Fitting an antibody to a charged surface of a bacterial antitoxin

This site on a bacterial antitoxin mixes acidic and basic side chains with a histidine, a glutamine and a few hydrophobic groups. A binder has to displace water from that largely polar surface while giving the groups it covers suitable new partners. Every structure and binding outcome described here is computed, not measured.

Target sequence: MREVQASDAKTHLPQLLDDVERGETIVITRHGRAIARLVPEADRRQEEIDAAIEAIKALRTRTGKIAADDLLATRHEGHKY

Starting antibody Fv: VH: EVQLVQSGAEVKKPGSSVKVSCKASGGSFRRDYYSWVRQAPGQGLEWMGGIALKYDTINYAQKFQGRVTITADESTSTAYMELSSLRSEDTAVYYCARALSPIYGADSWGQGTLVTVSS VL: NFMLTQPHSVSESPGKTVTISCTRSSGSIGSNDIYWYQQRPGSAPTTVIYRSNKRPSGVPDRFSGSIDSSSNSASLTISGLKTEDEADYYCQSFDYSNTVHVFGGGTKLTVL

Computed backbone of the complex, before any changes:
Amino acid sequence: MREVQASDAKTHLPQLLDDVERGETIVITRHGRAIARLVPEADRRQEEIDAAIEAIKALRTRTGKIAADDLLATRHEGHKY
Amino acid sequence: EVQLVQSGAEVKKPGSSVKVSCKASGGSFRRDYYSWVRQAPGQGLEWMGGIALKYDTINYAQKFQGRVTITADESTSTAYMELSSLRSEDTAVYYCARALSPIYGADSWGQGTLVTVSS
Amino acid sequence: NFMLTQPHSVSESPGKTVTISCTRSSGSIGSNDIYWYQQRPGSAPTTVIYRSNKRPSGVPDRFSGSIDSSSNSASLTISGLKTEDEADYYCQSFDYSNTVHVFGGGTKLTVL
């Protein structure tokens, strides 16, 4: 995973964003410490979806089917589609 | 898939200028980065500079600042490198190279253009 | 600016494995992508490794690239050496701070 100092990322941001649009993750550093990441928006949304699925599976295992079905319906009702 | 075809060999006198062309095909000329790299006889590769129309930037190696001019003509898909105030030590093969971004190395190379500077 | 240092020459027998190093003088080798070019005598360079460890279409899988953070170096490894591998090899990296491309000095590979 490529690491780029913050000042260098500022200078080359258009090129780095083109890389991110092609599926790369870029780590931003200050003084050698990782402080942020540039990630593709599609990957971030998939990670959130996967984490939500795992949480629902864990809830069903611990609390049984009744709580899991009601919880899932409640969490989605105000959103969208 | 990108092909780069350079102009032919040139013999020049000291103090003159040379302009080498590099015609690209098979890529996206405006998006792509075109750089120039020279190689003196028996020596290694030396980066001179490059141009990226998409980012509206031109970069030059410090050694050549003030003597090299890099341009591009989008209508003909041709990049150019002009080196002025030629000296005998500018005798070299001049390569153009293409990359997808100014921060990448080359994925395609031209065939090279020999420039000989002699009196 | 950083420099990329390569051995001047390496040699090895057909069928054997050779490794060509590319050592960065300052800053981390892992921060920047490394490119490797092969140049046969009288020919233009061709790209054999891009983005540190990837092969372009048509480059045999006996060519591989790697990074070693402990020695601050990149390596080009060629296994199953063939006589046609005899060439000069150059590494290259981009210097984000100075907005320049840096080439190694090159390594002459002799296949005996």
């Amino acid at each position: 995973m490529r690491e780029v100092q913050a000042s260098d990322a500022k200078t080359h941001l258009p090129q780095l964003l083109d890389d991110v649009e092609r599926g790369e993750t870029i780590v931003i550093t200050r003084h050698g410490r990782a402080i942020a990441r540039l990630v593709p928006e599609a990957d971030r949304r998939q990670e959130e979806i996967d984490a939500a699925i795992e949480a629902i599976k864990a809830l069903r295992t611990r609390t049984g089917k009744i709580a899991a079905d009601d919880l899932l319906a409640t969490r989605h009702e105000g959103h969208k589609y | 898939e990108v092909q780069l075809v350079q102009s032919g060999a040139e013999v020049k006198k000291p103090g003159s200028s040379v302009k080498v062309s590099c015609k690209a095909s098979g890529g996206s000329f405006r998006r792509d980065y075109y750089s120039w790299v020279r190689q003196a006889p028996g020596q290694g590769l030396e980066w001179m500079g490059g141009i990226a129309l998409k980012y509206d930037t031109i970069n030059y190696a410090q050694k050549f600042q003030g003597r090299v001019t890099i341009t591009a003509d989008e209508s003909t898909s041709t990049a150019y490198m002009e080196l002025s105030s030629l000296r005998s030590e500018d005798t070299a093969v001049y390569y153009c190279a293409r990359a997808l971004s100014p921060i990448y190395g080359a994925d395609s190379w031209g065939q090279g253009t020999l420039v000989t500077v002699s009196s | 600016n950083f420099m990329l240092t390569q051995p001047h020459s390496v040699s090895e027998s057909p069928g054997k494995t050779v490794t060509i190093s590319c050592t960065r003088s300052s800053g981390s080798i892992g921060s920047n992508d490394i490119y490797w070019y092969q140049q046969r005598p009288g020919s233009a360079p061709t790209t054999v490794i891009y983005r540190s460890n990837k092969r372009p279409s048509g480059v045999p899988d006996r060519f591989s690239g790697s990074i070693d953070s402990s020695s601050n170096s990149a390596s080009l490894t060629i296994s199953g050496l063939k006589t046609e591998d005899e060439a000069d090899y150059y590494c290259q990296s981009f210097d984000y701070s100075n907005t320049v491309h840096v080439f190694g000095g090159g390594t002459k590979l002799t296949v005996l």

Numbering is sequential along each chain. Antibody residues are labelled heavy-chain or light-chain, and residues without a chain label belong to the target. Each trial is compared with the parent sequence, the best design up to that point.

1. The first trial combines heavy-chain Ile103His + Tyr104Ala with light-chain Arg51Met + Tyr96Gln. The original heavy-chain pair touches Gln15 and Asp19, the arginine forms a salt bridge with Glu24, and the light-chain tyrosine contacts Arg2, Asp8 and His12. The variant is predicted to bind worse and is dropped. It has no reliable placement on the target, and the loss cannot be assigned to one mutation.

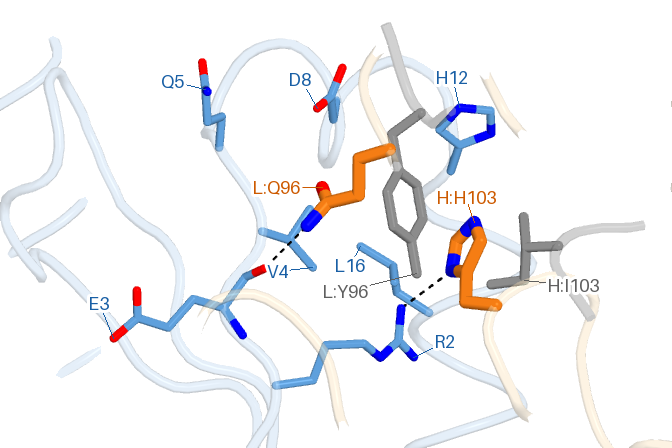
Light-chain Tyr96Gln and heavy-chain Ile103His near Arg2, Asp8 and His12, with old side chains gray, new ones orange and target residues blue. Each close-up shows one of several predicted models, with close polar atoms joined by dashes; a bond that most other predictions lack is treated as absent in the text.

2. Heavy-chain Ile103Val shortens a side chain that rests against Gln15. This design scores below the parent sequence, which stays. Its binding geometry is uncertain, but valine may be too short to fill the space.

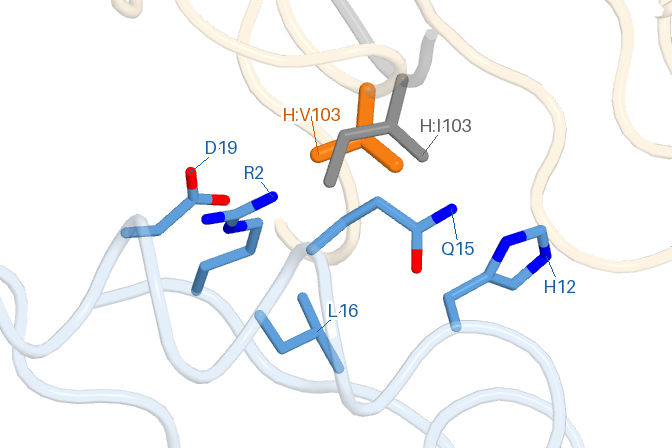
Heavy-chain Ile103Val beside His12, Gln15 and Leu16.

3. Heavy-chain Tyr104Asn replaces a ring that lies against Asp19 and hydrogen-bonds to it. The modelled interaction gets stronger, and the mutation is kept. Asparagine preserves the hydrogen bond, while heavy-chain Leu100 gains packing and a backbone hydrogen bond with Arg22. Less bulk probably lets the loop settle, even though heavy-chain Arg31 nears the like-charged Arg22 and light-chain Ser97 loses its bond to Asp8.

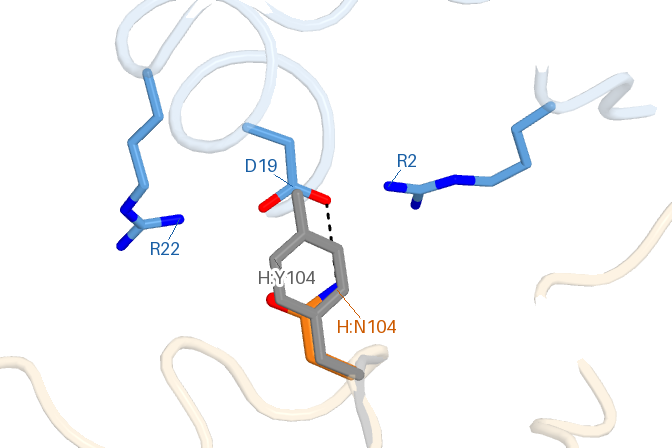
Heavy-chain Tyr104Asn near Asp19 and Arg22, with the old binder laid onto the new pose.

4. Heavy-chain Pro102Leu + light-chain Asp33Tyr changes a proline touching Gln15 and an aspartate that pairs with Arg2 but sits near the acidic Glu24. The result is superior by the score and becomes the parent sequence. The tyrosine lies against Arg2 and Glu24 and hydrogen-bonds to the latter, while the leucine only grazes His12 and Gln15. Light-chain Tyr96 gains contact with Val4, and heavy-chain Asn104 loses its bond to Asp19. Relief of charge repulsion is a plausible cause, though neither mutation is tested alone.

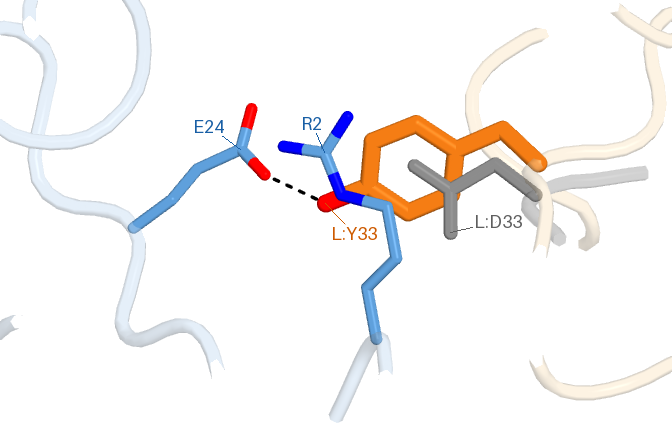
Light-chain Asp33Tyr with Arg2 and Glu24.

5. Heavy-chain Ala52Asp adds a charge at a position with no consistent target contact. The variant is predicted to bind better and is carried forward. The aspartate only brushes Gln15, so direct contacts do not explain the gain.

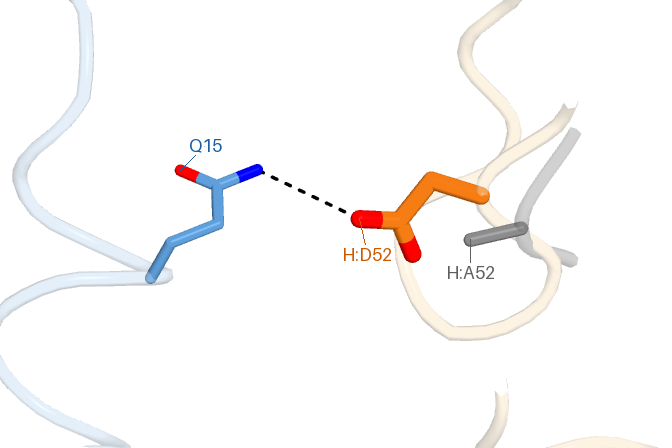
Heavy-chain Ala52Asp near Gln15.

6. Heavy-chain Ser101Thr accompanies light-chain Asn32Gln + Arg51Pro + Tyr96Asp. The serine touches Gln15, the asparagine grazes Arg2, the arginine pairs with Glu24, and the tyrosine spans Arg2, Val4, Asp8 and His12. The modelled interaction gets much weaker, and the set is discarded. No dependable pose emerges. Trading a broad ring for a negative charge beside Asp8 could contribute, as could a proline distorting its loop.

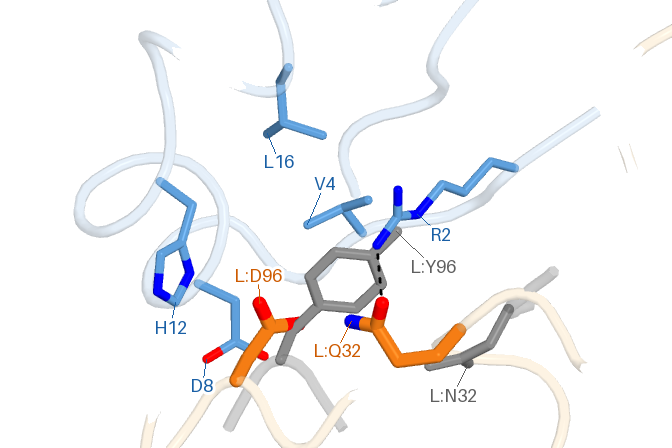
Light-chain Tyr96Asp + Asn32Gln near Arg2, Val4, Asp8 and His12.

7. Light-chain Gly30Ile adds a side chain where glycine skims Met1 and Arg2. The score hardly moves, so the parent sequence stands. Isoleucine meets Glu3 through packing and a hydrogen bond between backbones, but heavy-chain Tyr55 loses its bond to the Pro14 backbone. These effects may cancel.

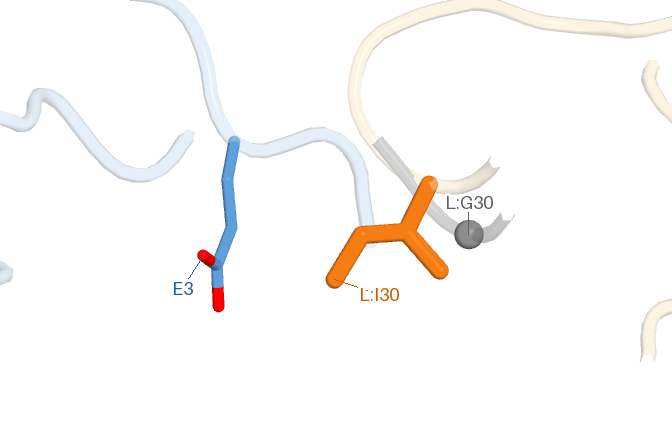
Light-chain Gly30Ile beside Glu3.

8. Heavy-chain Ile103Leu moves the branch point of a side chain now nestled against His12, Gln15 and Leu16. Predicted binding is about the same, and the parent sequence stays. Leucine covers the same residues, suggesting that either shape fits. The bond from light-chain Ser97 to Asp8, which the parent sequence has regained, disappears.

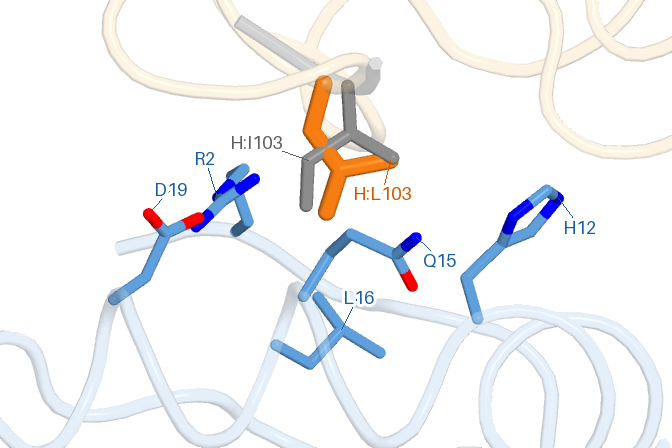
Heavy-chain Ile103Leu among His12, Gln15 and Leu16.

9. Heavy-chain Asp52Ile + Tyr55Asn + Asn104Gly comes with light-chain Gly30Ser. The tyrosine covers Pro14, Gln15 and Asp18, hydrogen-bonding to Asp18 and the Pro14 backbone, while the others touch the target only lightly. The variant scores far below the parent sequence and is dropped. Its placement is unresolved. Losing the tyrosine is a likely cause, though the other mutations may share the blame.

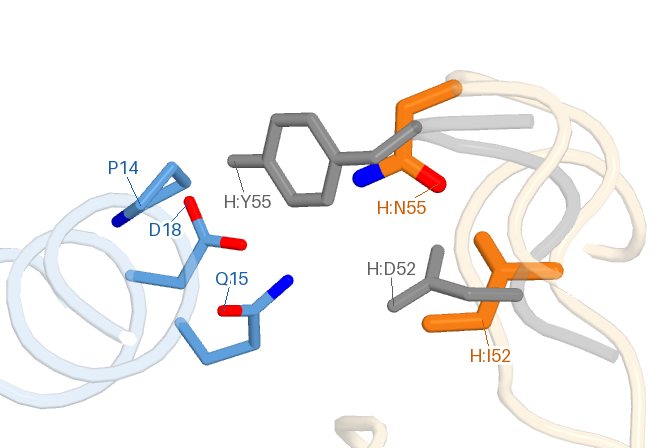
Heavy-chain Tyr55Asn + Asp52Ile near Pro14, Gln15 and Asp18.

10. Heavy-chain Ser101Lys joins light-chain Ser31Thr + Tyr33Ala + Arg51Ser. The heavy-chain serine touches Gln15, the light-chain serine bonds through its backbone to Glu3, and both tyrosine and arginine engage Glu24. This design is predicted to bind far worse and is set aside. Its contacts cannot be trusted, but removing both partners of Glu24 is plausibly costly.

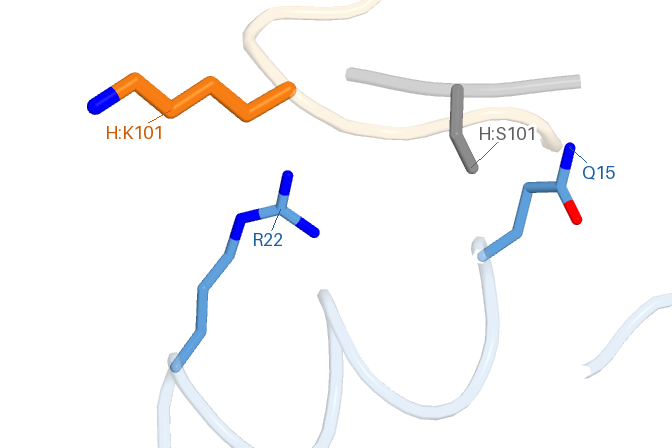
Heavy-chain Ser101Lys near Gln15 and Arg22, with the variant laid onto the earlier design's pose.

11. Heavy-chain Asn104Ala is combined with light-chain Asn32Gln + Tyr96His + Thr99Leu. Both asparagines make only glancing contacts, whereas the tyrosine and threonine press against His12. The combination is greatly inferior by the score and is not kept. No clear bound arrangement is found, perhaps because the packing around His12 is disturbed.

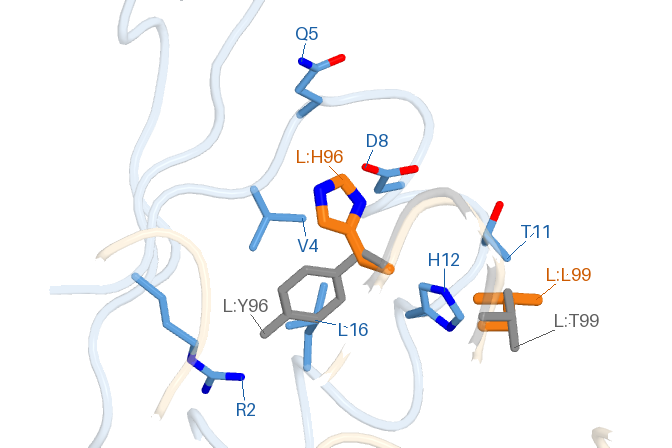
Light-chain Tyr96His + Thr99Leu near Asp8 and His12, with the variant laid onto the earlier design's pose.

12. Heavy-chain Asn104Ser trims a residue that now just reaches Asp19 and Arg22. The modelled interaction is essentially unchanged, and the parent sequence remains. Serine makes no lasting contact, and heavy-chain Tyr55 loses its bond to the Pro14 backbone. The asparagine's own contacts apparently matter little.

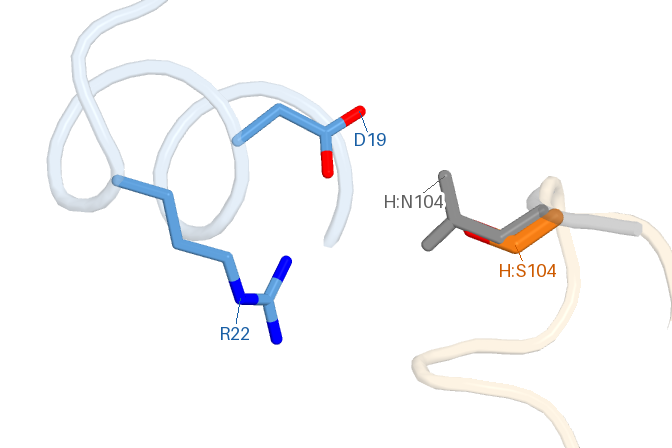
Heavy-chain Asn104Ser with Asp19 and Arg22.

13. Light-chain Ser97Ile removes a hydroxyl that hydrogen-bonds to Asp8. The variant scores below the parent sequence, so serine stays. Isoleucine scarcely reaches Asp8. Since the same bond vanishes without penalty in trial 8, the cost may come from placing a bulky hydrophobic group in polar surroundings.

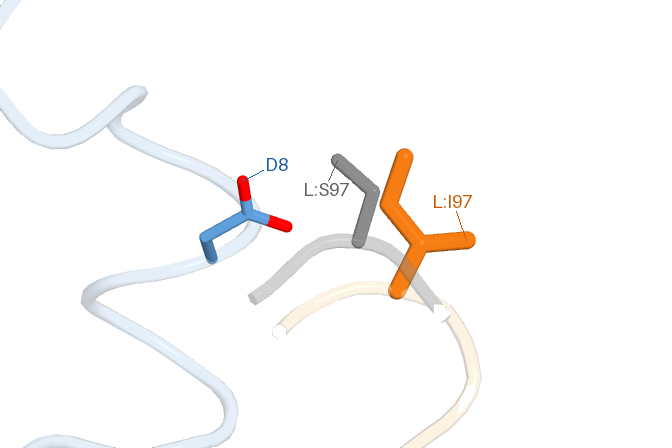
Light-chain Ser97Ile beside Asp8.

14. Heavy-chain Ile103Leu + light-chain Gly30Ile revisits the isoleucine against His12, Gln15 and Leu16 and the glycine near Met1 and Arg2. The pair scores about level with the parent sequence and is not adopted. Leucine keeps the packing, the new isoleucine engages Glu3, and light-chain Ser97 loses its bond to Asp8. The mutations show no sign of reinforcing each other.

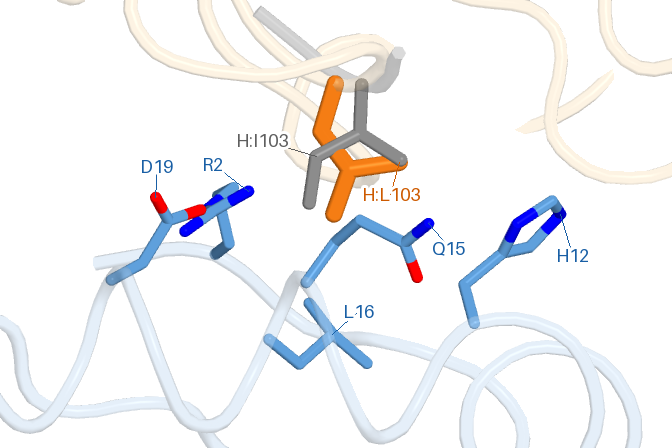
Heavy-chain Ile103Leu near His12, Gln15 and Leu16.

15. Light-chain Ser31Arg + Asn32Ser alters a serine whose backbone bonds to that of Glu3 and an asparagine at the edge of Arg2. Predicted binding holds about steady, leaving the parent sequence in place. Arginine lies against Gln5 instead, possibly an even trade, and the new serine still grazes Arg2.

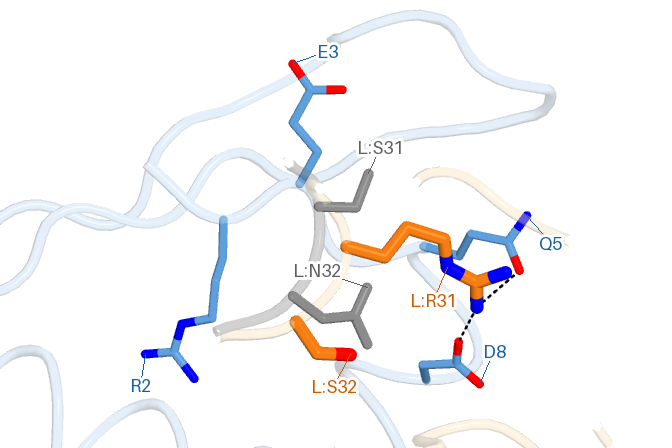
Light-chain Ser31Arg + Asn32Ser near Arg2, Glu3 and Gln5.

16. Heavy-chain Ile103Leu + Asn104Tyr is paired with light-chain Tyr33Asp + Thr99Ser. The isoleucine and threonine both touch His12, the asparagine skims Asp19 and Arg22, and the old tyrosine spans Arg2 and Glu24. The modelled interaction gets weaker, and the set is dropped. Leucine keeps its packing, serine bonds to His12, and the restored tyrosine and aspartate bond to Asp19 and Arg2, respectively. However, heavy-chain Leu100 stops packing against Arg22, light-chain Tyr96 loses its bond to Arg2, and light-chain Arg51 loses packing with Glu24 and nears the like-charged Arg2. Undoing mutations from trials 3 and 4 probably accounts for the decline.

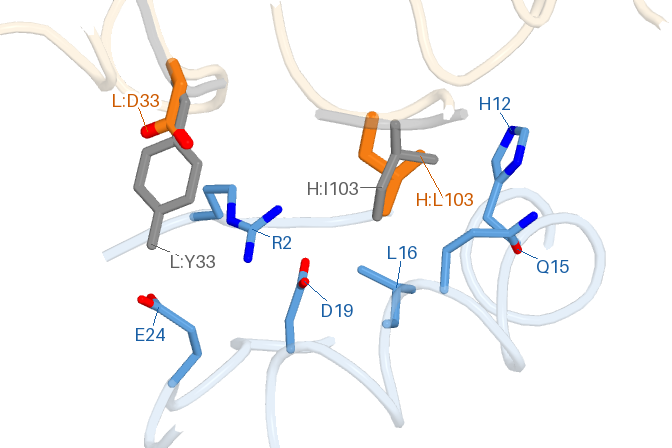
Heavy-chain Ile103Leu and light-chain Tyr33Asp with Arg2, His12, Gln15 and Glu24.

17. Heavy-chain Ser101Asn + Ile103Leu + Asn104Ser comes with light-chain Asn32Thr. The old serine touches Gln15, the isoleucine meets His12, Gln15 and Leu16, and both old asparagines are peripheral. The variant is predicted to bind better and becomes the parent sequence. Heavy-chain Asn101 keeps the Gln15 contact and adds a hydrogen bond to Asp19, while contacts at the other mutated positions change little. Hydrogen bonds from heavy-chain Tyr55 to Pro14, light-chain Tyr96 to Arg2 and light-chain Ser97 to Asp8 are lost. The Asp19 bond is a plausible source of the gain, since the other two heavy-chain mutations are neutral singly, but no trial isolates it.

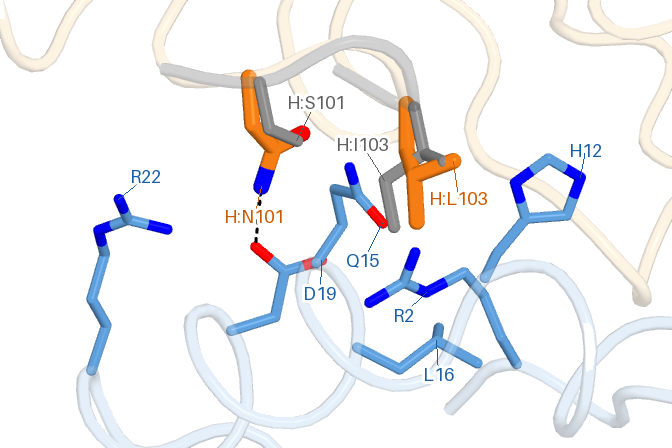
Heavy-chain Ile103Leu + Ser101Asn near His12, Gln15, Leu16 and Asp19.

18. Light-chain Tyr33Thr shrinks the residue that covers Arg2 and hydrogen-bonds to Glu24. The result is inferior by the score, so tyrosine is retained. Threonine still touches Arg2 but appears too short to reach Glu24.

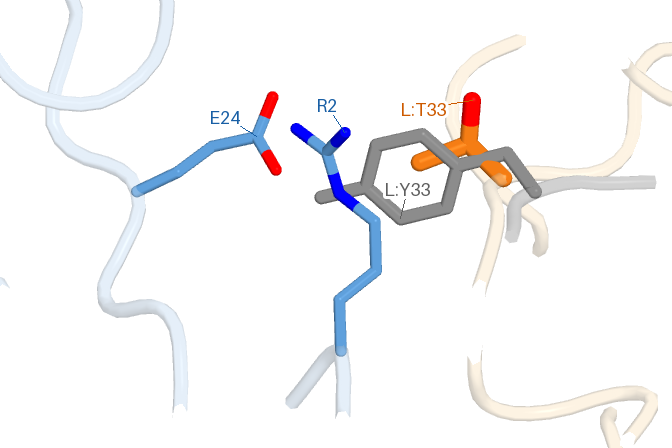
Light-chain Tyr33Thr with Arg2 and Glu24.

The best design comes from trial 17. It has a confidently modelled interface and is predicted to bind far better than the starting antibody. Relative to the start, it carries heavy-chain Ala52Asp + Ser101Asn + Pro102Leu + Ile103Leu + Tyr104Ser and light-chain Asn32Thr + Asp33Tyr.

Final sequence: VH: EVQLVQSGAEVKKPGSSVKVSCKASGGSFRRDYYSWVRQAPGQGLEWMGGIDLKYDTINYAQKFQGRVTITADESTSTAYMELSSLRSEDTAVYYCARALNLLSGADSWGQGTLVTVSS VL: NFMLTQPHSVSESPGKTVTISCTRSSGSIGSTYIYWYQQRPGSAPTTVIYRSNKRPSGVPDRFSGSIDSSSNSASLTISGLKTEDEADYYCQSFDYSNTVHVFGGGTKLTVL

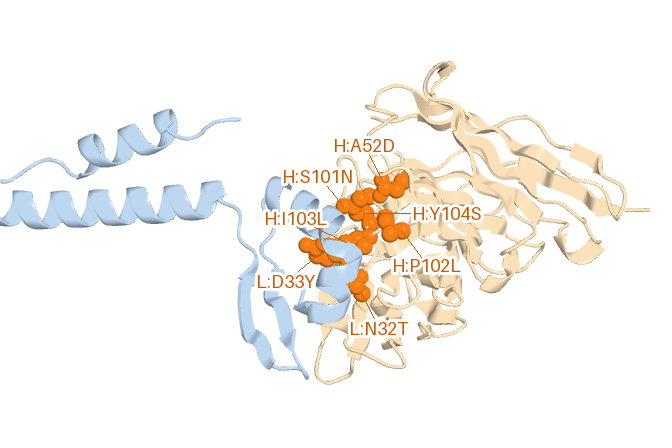
The whole final complex, with the target pale blue, the binder pale orange and side chains that differ from the start as orange spheres.

Against this target, the predictions favor side chains that combine packing with hydrogen bonding. Tyrosines fill that role at light-chain 33 over Arg2 and Glu24, light-chain 96 over Val4, Asp8 and His12, and heavy-chain 55 over Pro14, Gln15 and Asp18, though only the first is tested alone. Light-chain Phe94 and Thr99 complete the packing around His12, while heavy-chain Lys54 and light-chain Arg51 supply positive partners for Asp18 and Glu24.

On the heavy chain, the models favor leucine or isoleucine at 103, a small polar residue at 104, and aspartate over alanine at 52. The best design also sets heavy-chain Leu100 against Arg22 and heavy-chain Asn101 within bonding reach of Asp19. The predictions argue against shortening heavy-chain 103 or light-chain 33, placing a bulky hydrophobic residue at light-chain 97, and making grouped mutations that strip away the retained tyrosines or the partners of Glu24.